# Designing a nanobody against a bacterial DUF4180 protein

The target is a bacterial protein containing a DUF4180 domain.

Target sequence: MTGSAQHIAGHSVYILDSDGPAIGSERDATDLISEAAGTDAQMIAIPTARLDPSFLDLSTRMAGLFVEKLQTYGWRLAFLGDISDHLNRSGALTDWVREVNKGRSPWFVADRSELSAKLEAEG

Starting nanobody: EVQLVESGGGQVETGGSLRLSCQASGSVSRIFEMAWFRQRPGKEREFVATIYKADDFKTYGSSVKGRFTISRDNAKSTVYLQMNSLKPEDTAVYYCYARTFFSSSWGQGTQVTVSS

Predicted starting complex, target first:
């Protein structure tokens, strides 16, 4: 996987490139954790364009298992991109995204500007 | 918060070995990973090695892989960096690093000098 640590709102964030192989497996989570560990990042940000097409289908358990893996190693996680189509098709996903966005991780935001605003609001 | 204190730096000849230690104090139960970074003269800080609390998952920078070993003693809240087959290009200030969910902490650094 390819990404880079970047400063957003005073935080170091490891942001994956938008182009690349689909991501969603627990092995992908482990590879990502390894790459982010080589940086001083506090948060990992994944463009939604990188996600496996079934990632946000909650019945697959892909998102839940992936997020749990990152949390086990103490990583905050943000997904960057428009997921309106997925939200329109699933009330369960809509509810989950609403609830997680009230917490500390994971976050679903439309772009880097929204991520920056959310980090600034945190303090 | 977490405070980190490095020790074990010094001078050594090419081919020699040194062992660095880093003791954590404060909110140590919140630490997910501890790592070593280094800053060579005129260079940016670079990754050396990391170890995770959960399962001893370890990774190494490519320039040190096979020569350096990271380990920890949880009872002492201490991580170690065993540096073998040292080269002049390993000369740097070595920094201990600890990451919690919301923050990170850095030690003051310890100088390692490898002479020709």
């Amino acid at each position: 996987m390819t990404g880079s640590a970047q400063h957003i709102a005073g935080h170091s964030v490891y942001i994956l490139d938008s182009d690349g192989p689909a991501i969603g497996s627990e092995r992908d989570a482990t590879d990502l954790i390894s790459e982010a560990a080589g940086t001083d990042a506090q948060m990992i940000a994944i463009p939604t364009a990188r996600l496996d097409p079934s990632f946000l289908d909650l019945s697959t358990r892909m998102a839940g298992l992936f997020v749990e893996k990152l949390q086990t190693y103490g990583w905050r996680l943000a997904f960057l991109g428009d997921i309106s189509d997925h939200l329109n098709r699933s009330g369960a996903l809509t509810d989950w995204v609403r609830e997680v966005n009230k917490g500390r991780s994971p976050w679903f935001v439309a772009d880097r500007s929204e991520l920056s605003a959310k980090l600034e609001a945190e303090g | 918060e977490v405070q980190l204190v490095e020790s074990g730096g010094g001078q050594v000849e090419t081919g020699g070995s040194l062992r660095l230690s880093c003791q954590a104090s404060g909110s140590v139960s919140r630490i997910f990973e501890m790592a070593w970074f280094r800053q060579r003269p005129g260079k940016e800080r670079e990754f050396v090695a990391t170890i995770y609390k959960a399962d001893d998952f370890k990774t190494y920078g490519s320039s040190v892989k096979g020569r350096f070993t990271i380990s920890r003693d949880n009872a002492k809240s201490t991580v170690y960096l065993q540096m073998n087959s040292l080269k002049p290009e390993d000369t740097a200030v070595y920094y201990c690093y600890a990451r919690t969910f919301f923050s990170s902490s850095w030690g003051q650094g310890t100088q390692v000098t490898v002479s020709s």

The site on the target spans two helical patches, around A37 and Y73, the loops that follow them, the strand residue R76 and the nearby R104. The nanobody covers it with all three binding loops (CDR1, CDR2 and CDR3) and part of its framework. Numbering is sequential along each chain and follows no antibody scheme.

All structures and binding effects here come from computer prediction, with none measured in a laboratory. Each mutant is built from the best design so far and compared with it.

## Y52R and F101W

Problem: In the binder's CDR2, Y52 rests against target I33, A37 and Y73 and hydrogen-bonds to W75. In CDR3, F101 lies on target G74 and R76. Should we expect Y52R with F101W to be a downgrade?

Solution: Yes, a large predicted downgrade. R52 keeps only target Y73, while W101 touches target G74, R76 and R104 and hydrogen-bonds to the G74 backbone. Losing the tyrosine's fit is a plausible cause, though this pair cannot separate the two mutations.

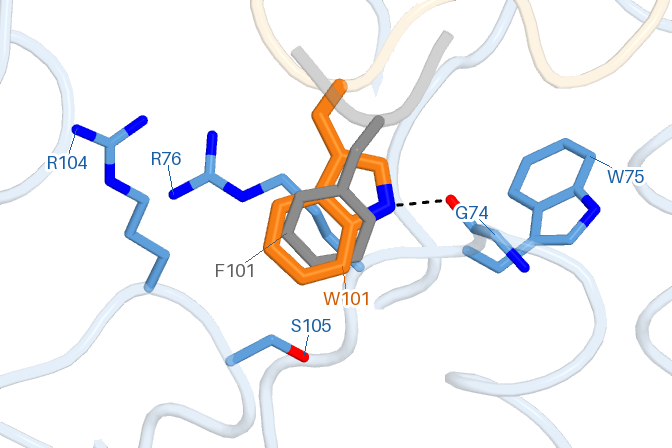
F101W beside target G74, R76 and R104, with the old side chain gray, the new one orange and target residues blue. Throughout, dashed lines are the polar contacts of just the one model drawn; the description keeps to bonds found in a majority of the models.

## E33Y

Problem: Binder E33, in CDR1, only grazes target A37 and W75. Would E33Y tighten or loosen the modelled grip?

Solution: Loosen it, by a lot. The mutant has no reliable placement on the target. Perhaps a bulky ring is hard to accommodate here.

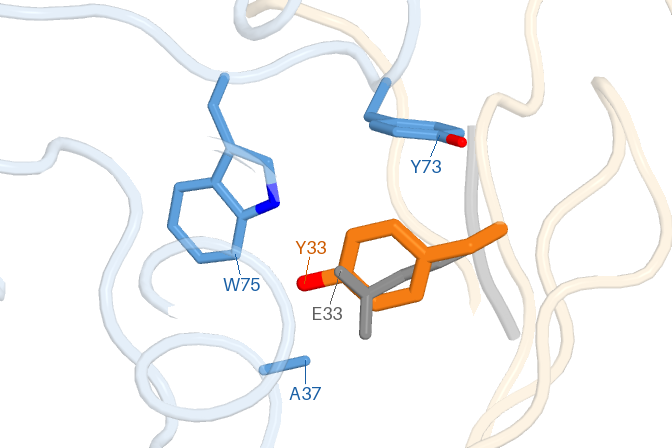
E33Y with target A37, Y73 and W75.

## Y52R and F57L

Problem: Binder Y52 and its CDR2 neighbor F57 both lean on target I33 and Y73, and F57 also meets target S34. Is the binder improved by Y52R with F57L?

Solution: It appears not; predicted binding is far worse. No trustworthy complex emerges. Removing both rings may leave this largely hydrophobic patch poorly covered.

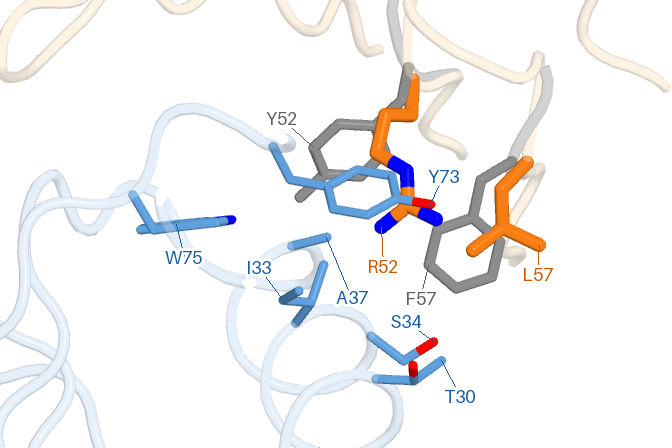
Y52R and F57L, overlaid on the earlier design's pose, near target I33, S34, A37 and Y73.

## A54V and F101W

Problem: Binder A54, in CDR2, just brushes target T72, and binder F101 lies on target G74 and R76. Could A54V with F101W cost some grip?

Solution: No, the predicted grip tightens, and both mutations are carried forward. V54 sits against target T72 and Y73, while W101 spreads over target Q71, G74, W75, R76 and S105. Either larger side chain could help by burying more surface. Since W101 is tolerated here, Y52R becomes the likelier culprit in the first mutant.

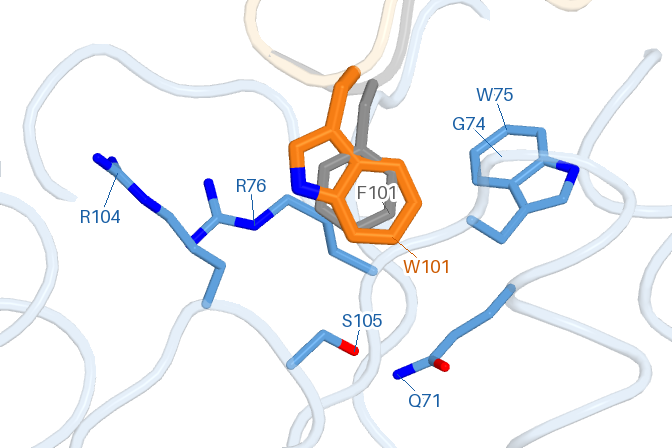
F101W among target Q71, G74, W75, R76 and S105.

## R99I

Problem: Binder R99, in CDR3, lies along target Q42 and W75 and hydrogen-bonds to the backbone of Y73 and G74. Should R99I count as a downgrade from the best design so far?

Solution: Yes, a severe one in the prediction, which leaves the binder's position uncertain. Isoleucine is shorter and its side chain donates no hydrogen bonds, so an anchor is probably lost.

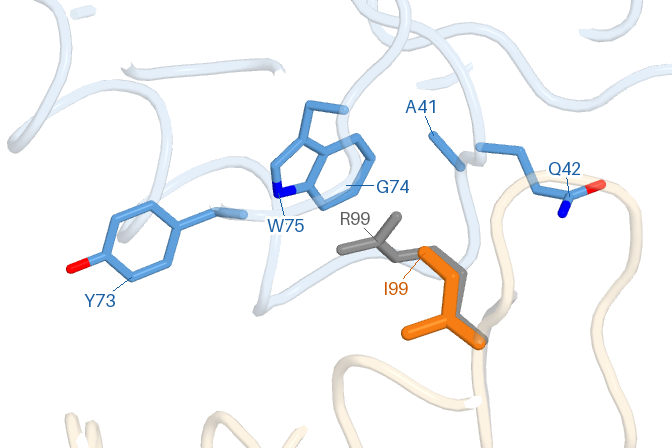
R99I, overlaid on the earlier design's pose, near target Q42, Y73, G74 and W75.

## S104G

Problem: Binder S104, in CDR3, makes only glancing contact with target Q42. Would S104G tighten or loosen the hold?

Solution: Tighten it, the model predicts, so S104G is kept. G104 still hardly meets the target, but Q42 now hydrogen-bonds to binder Y97 in place of the backbone of binder T100 and S103. Glycine's flexibility may let the loop settle more comfortably.

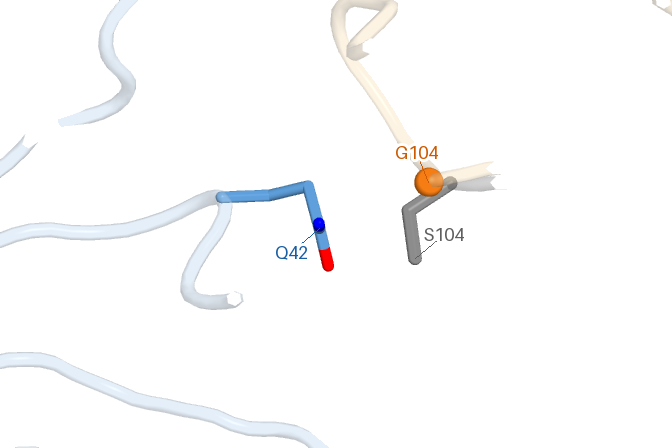
S104G beside target Q42.

## E33K

Problem: Binder E33 carries a negative charge at the fringe of target A37 and W75. Is the design improved by reversing that charge with E33K?

Solution: It appears not; computed binding worsens sharply, with no dependable arrangement to inspect. A long, positive side chain may be awkward here, especially as binder R99 also approaches target W75.

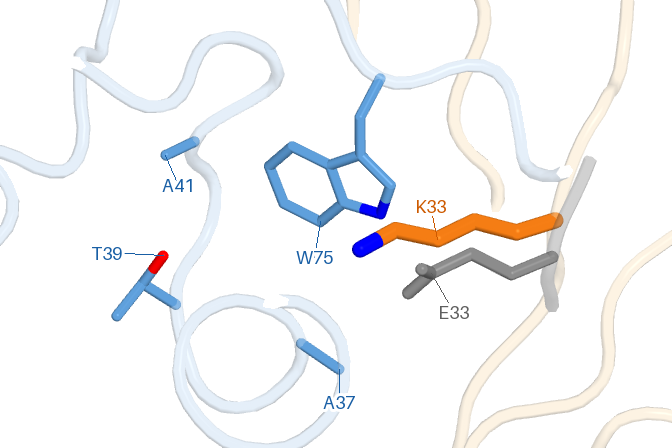
E33K with target A37, T39, A41 and W75.

## Y52W

Problem: Binder Y52 nestles against target I33, A37 and Y73, and now hydrogen-bonds to both W75 and the I33 backbone. Could Y52W cost the binder some of its grip?

Solution: Yes, the modelled grip loosens greatly. W52 touches the same target residues but forms neither hydrogen bond. Binder T50 also loses target A37, and binder F57 loses target I33. An aromatic ring alone seems insufficient: tyrosine's size and hydroxyl probably both matter.

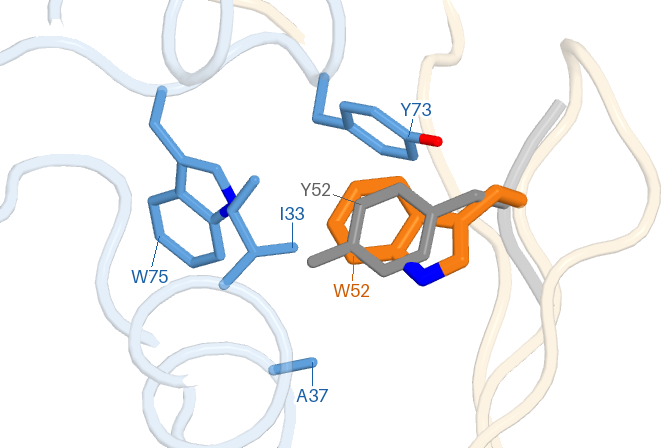
Y52W among target I33, A37, Y73 and W75.

## Y52E and Y97H

Problem: Binder Y52 bridges target I33 and W75. Y97, in CDR3, rests on target D40 and hydrogen-bonds to its backbone and to Q42. Should we consider Y52E with Y97H a downgrade?

Solution: Yes, a major predicted downgrade, and the new contacts cannot be read with confidence. Glutamate would bring charge to a hydrophobic patch, and histidine lacks tyrosine's reach. Either or both could be responsible.

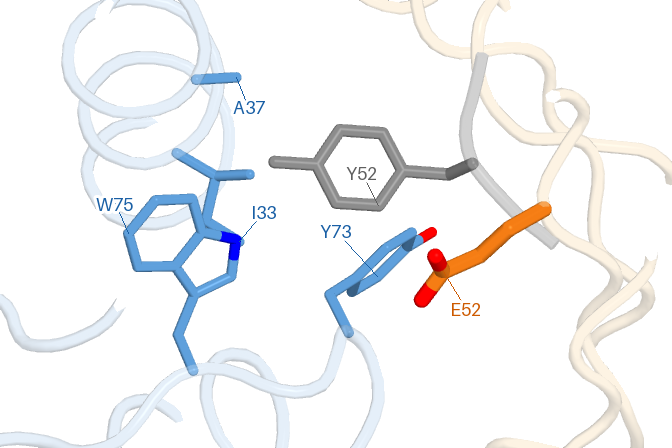
Y52E with target I33, A37, Y73 and W75.

## F32G

Problem: Binder F32, in CDR1, covers target Y73 and G74. Would F32G tighten or loosen the grip?

Solution: Loosen it substantially, according to the model, which finds no convincing way to seat the binder. Glycine removes the ring that covers the end of this helix and may also make CDR1 too mobile.

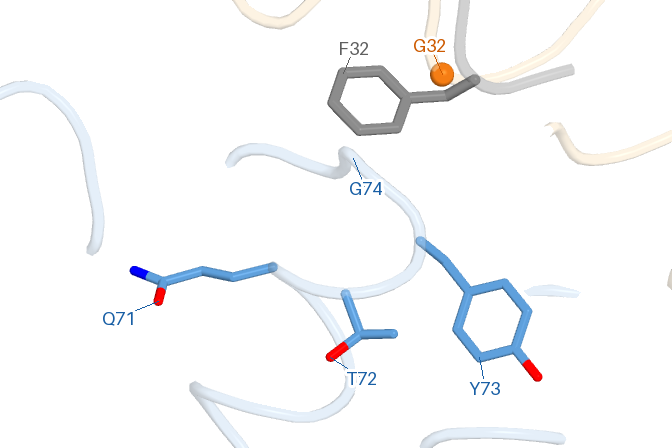
F32G near target Q71, T72, Y73 and G74.

## F102Y

Problem: Binder F102, in CDR3, lies against target R76 and R104. Is the binder improved by F102Y?

Solution: It appears not; predicted binding is about the same, and F102 stays. Y102 meets the same arginines. Either ring can lie against their flat, charged ends, and the hydroxyl seems to add little.

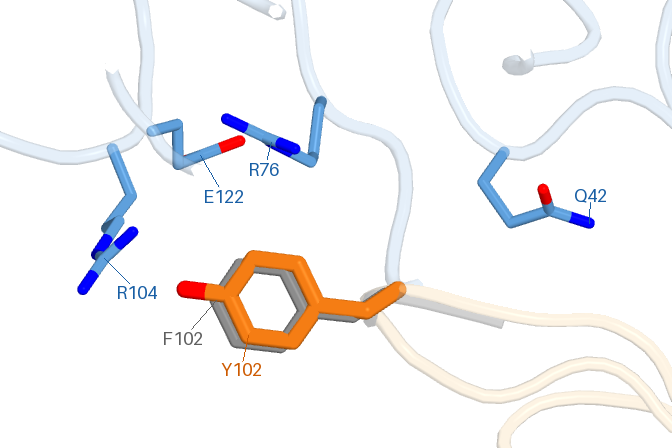
F102Y beside target R76 and R104.

## R99T

Problem: Binder R99 reaches past target Q42 and W75 to the backbone of Y73 and G74. Could the small, polar replacement R99T cost some grip?

Solution: Yes, the predicted grip is far looser, and no clear binding geometry emerges. Threonine can hydrogen-bond but, like isoleucine, is probably too short to span the gap.

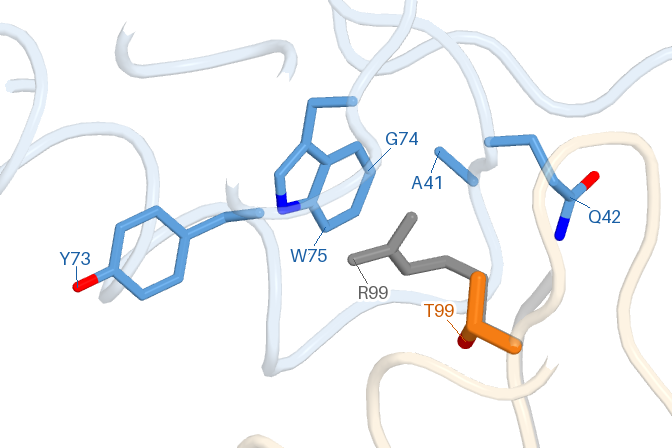
R99T, overlaid on the earlier design's pose, near target Q42, Y73, G74 and W75.

## E33Y in the A54V, F101W, S104G background

Problem: Binder E33 still only skims target A37 and W75. With the surrounding loops now altered, should E33Y be considered a downgrade?

Solution: Yes, a predicted downgrade, though milder than before. Y33 presses on target A37 and W75, and binder F57 gains target T30. However, binder Y97 and R99 lose their hydrogen bonds to the backbone of target D40 and Y73, respectively. The ring may win its contacts by displacing more valuable ones.

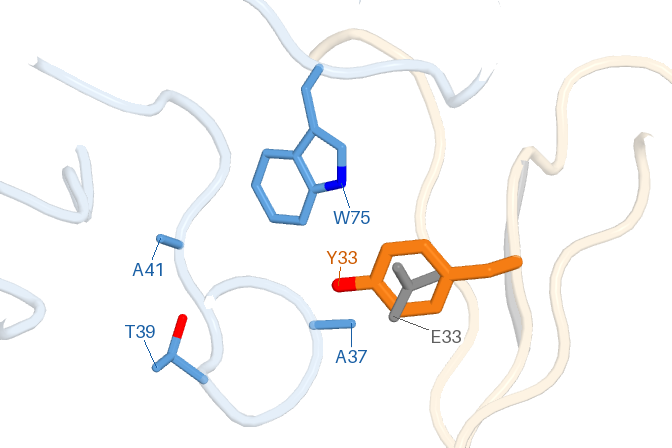
E33Y with target A37, T39, A41 and W75.

## R99K

Problem: Binder R99 offers its positively charged tip to the backbone of target Y73 and G74. Would R99K, which keeps the charge, tighten or loosen the hold?

Solution: Loosen it, in the prediction, though less than isoleucine or threonine does. K99 turns toward target D40 and A41, hydrogen-bonding to the backbone of A36, T39 and A41. Among other shifts, binder W101 loses target Q71 and W75. Length and charge seem to help, but arginine's broad tip apparently suits the site better.

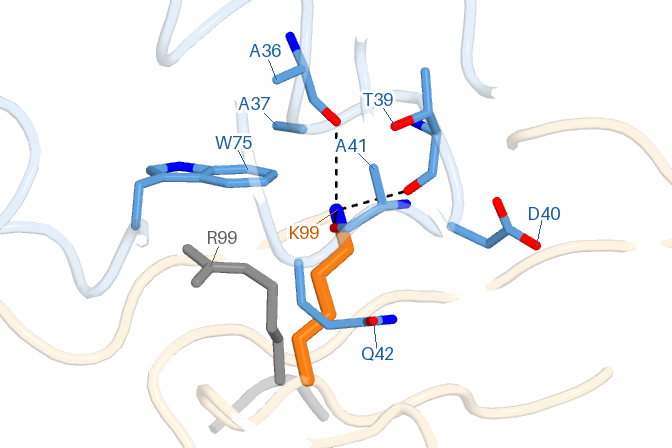
R99K among target A36, T39, D40, A41, Q42 and W75.

## E33N

Problem: Binder E33 makes only faint contact with target A37 and W75. Is the design improved by the shorter, neutral side chain of E33N?

Solution: It appears so; predicted binding improves, and E33N is carried forward. N33 merely grazes target A37, so the contacts do not explain the gain. A compact, uncharged residue may be easier to bury here, which would also fit the setbacks with tyrosine and lysine.

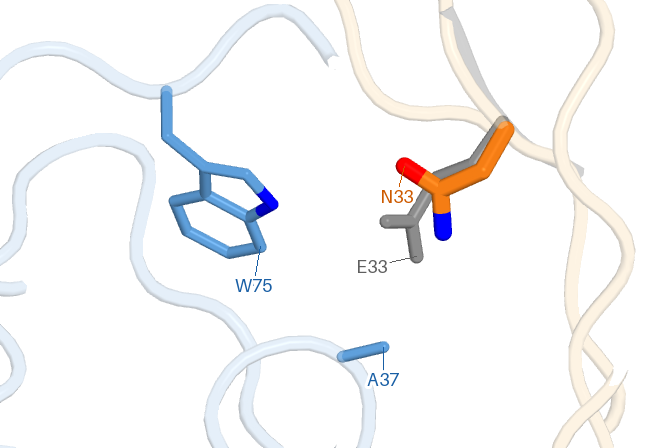
E33N beside target A37 and W75.

## F57L and Y97H

Problem: Binder F57 now lies along target T30, I33 and S34, while binder Y97 hydrogen-bonds to target Q42 and the D40 backbone. Could F57L with Y97H cost some grip?

Solution: Yes, the computed grip loosens. L57 scarcely reaches target I33, S34 and Y73, H97 makes no lasting contact, and binder T59 loses its hydrogen bond to target S34. Both replacements may be too small, but their effects are not separated.

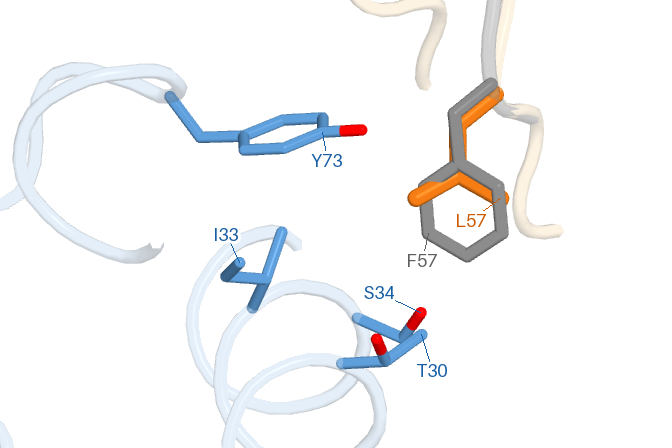
F57L near target T30, I33, S34 and Y73.

## W101Y

Problem: Binder W101 spans target Q71, G74, W75, R76 and S105. Should W101Y be considered a downgrade from the best design so far?

Solution: No, it is predicted to be essentially a lateral move, and W101 stays. Y101 keeps just target G74 and R76, suggesting that tryptophan's wider reach adds little.

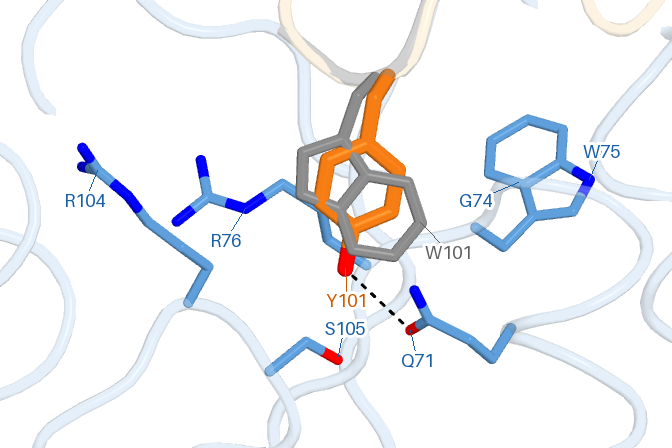
W101Y among target Q71, G74, W75, R76 and S105.

## W101F

Problem: Binder W101 covers target G74 and R76 and extends to Q71, W75 and S105. Would W101F, restoring the original residue, tighten or loosen the grip?

Solution: Likely neither; predicted binding is about level, and W101 is retained. F101 keeps those contacts except Q71. This hints that A54V drives the earlier paired gain, although it is never tested alone.

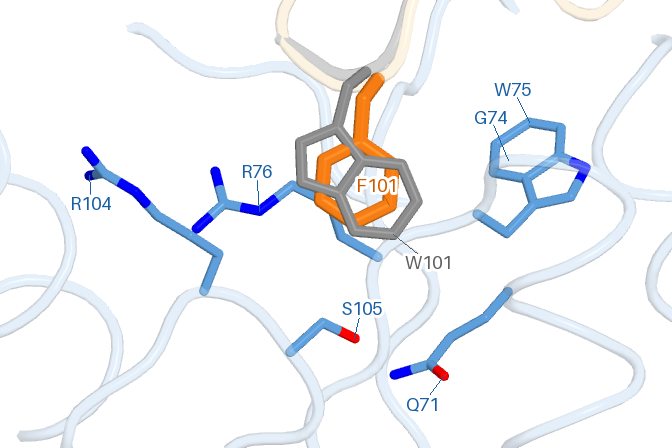
W101F among target Q71, G74, W75, R76 and S105.

## What this target wants from a binder

The best design overall carries E33N, A54V, F101W and S104G. It is predicted to bind far better than the starting nanobody, and its interface is modelled with confidence.

Final nanobody: EVQLVESGGGQVETGGSLRLSCQASGSVSRIFNMAWFRQRPGKEREFVATIYKVDDFKTYGSSVKGRFTISRDNAKSTVYLQMNSLKPEDTAVYYCYARTWFSGSWGQGTQVTVSS

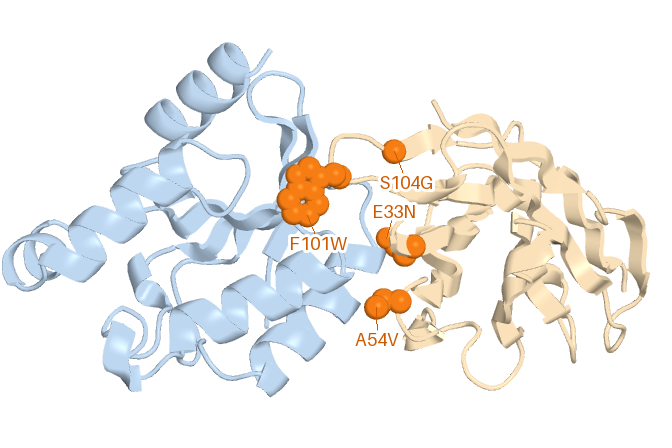
The whole final complex, with the target pale blue, the binder pale orange and the side chains that differ from the start as orange spheres.

The predictions favor an interface built on binder Y52, R99 and F32. Position 52 calls for tyrosine, whose ring fits against target I33, A37 and Y73 while its hydroxyl makes hydrogen bonds. Position 99 calls for arginine, reaching the backbone of target Y73 and G74. Binder F32 covers that same stretch, though only glycine is tested in its place. Binder F57 and Y97 also look worth keeping, on the weaker evidence of paired mutations.

Around this core, the predictions favor a compact, neutral residue at binder position 33, glycine at 104 and probably valine at 54. The edge by target R76 is more forgiving: phenylalanine, tyrosine or tryptophan serves at binder position 101, and phenylalanine or tyrosine at 102.

The models argue against bulk or charge at binder position 33, charge or a larger ring at 52, shorter side chains at 99 and glycine at 32. They also caution against adding contacts at the expense of existing hydrogen bonds to the target's backbone.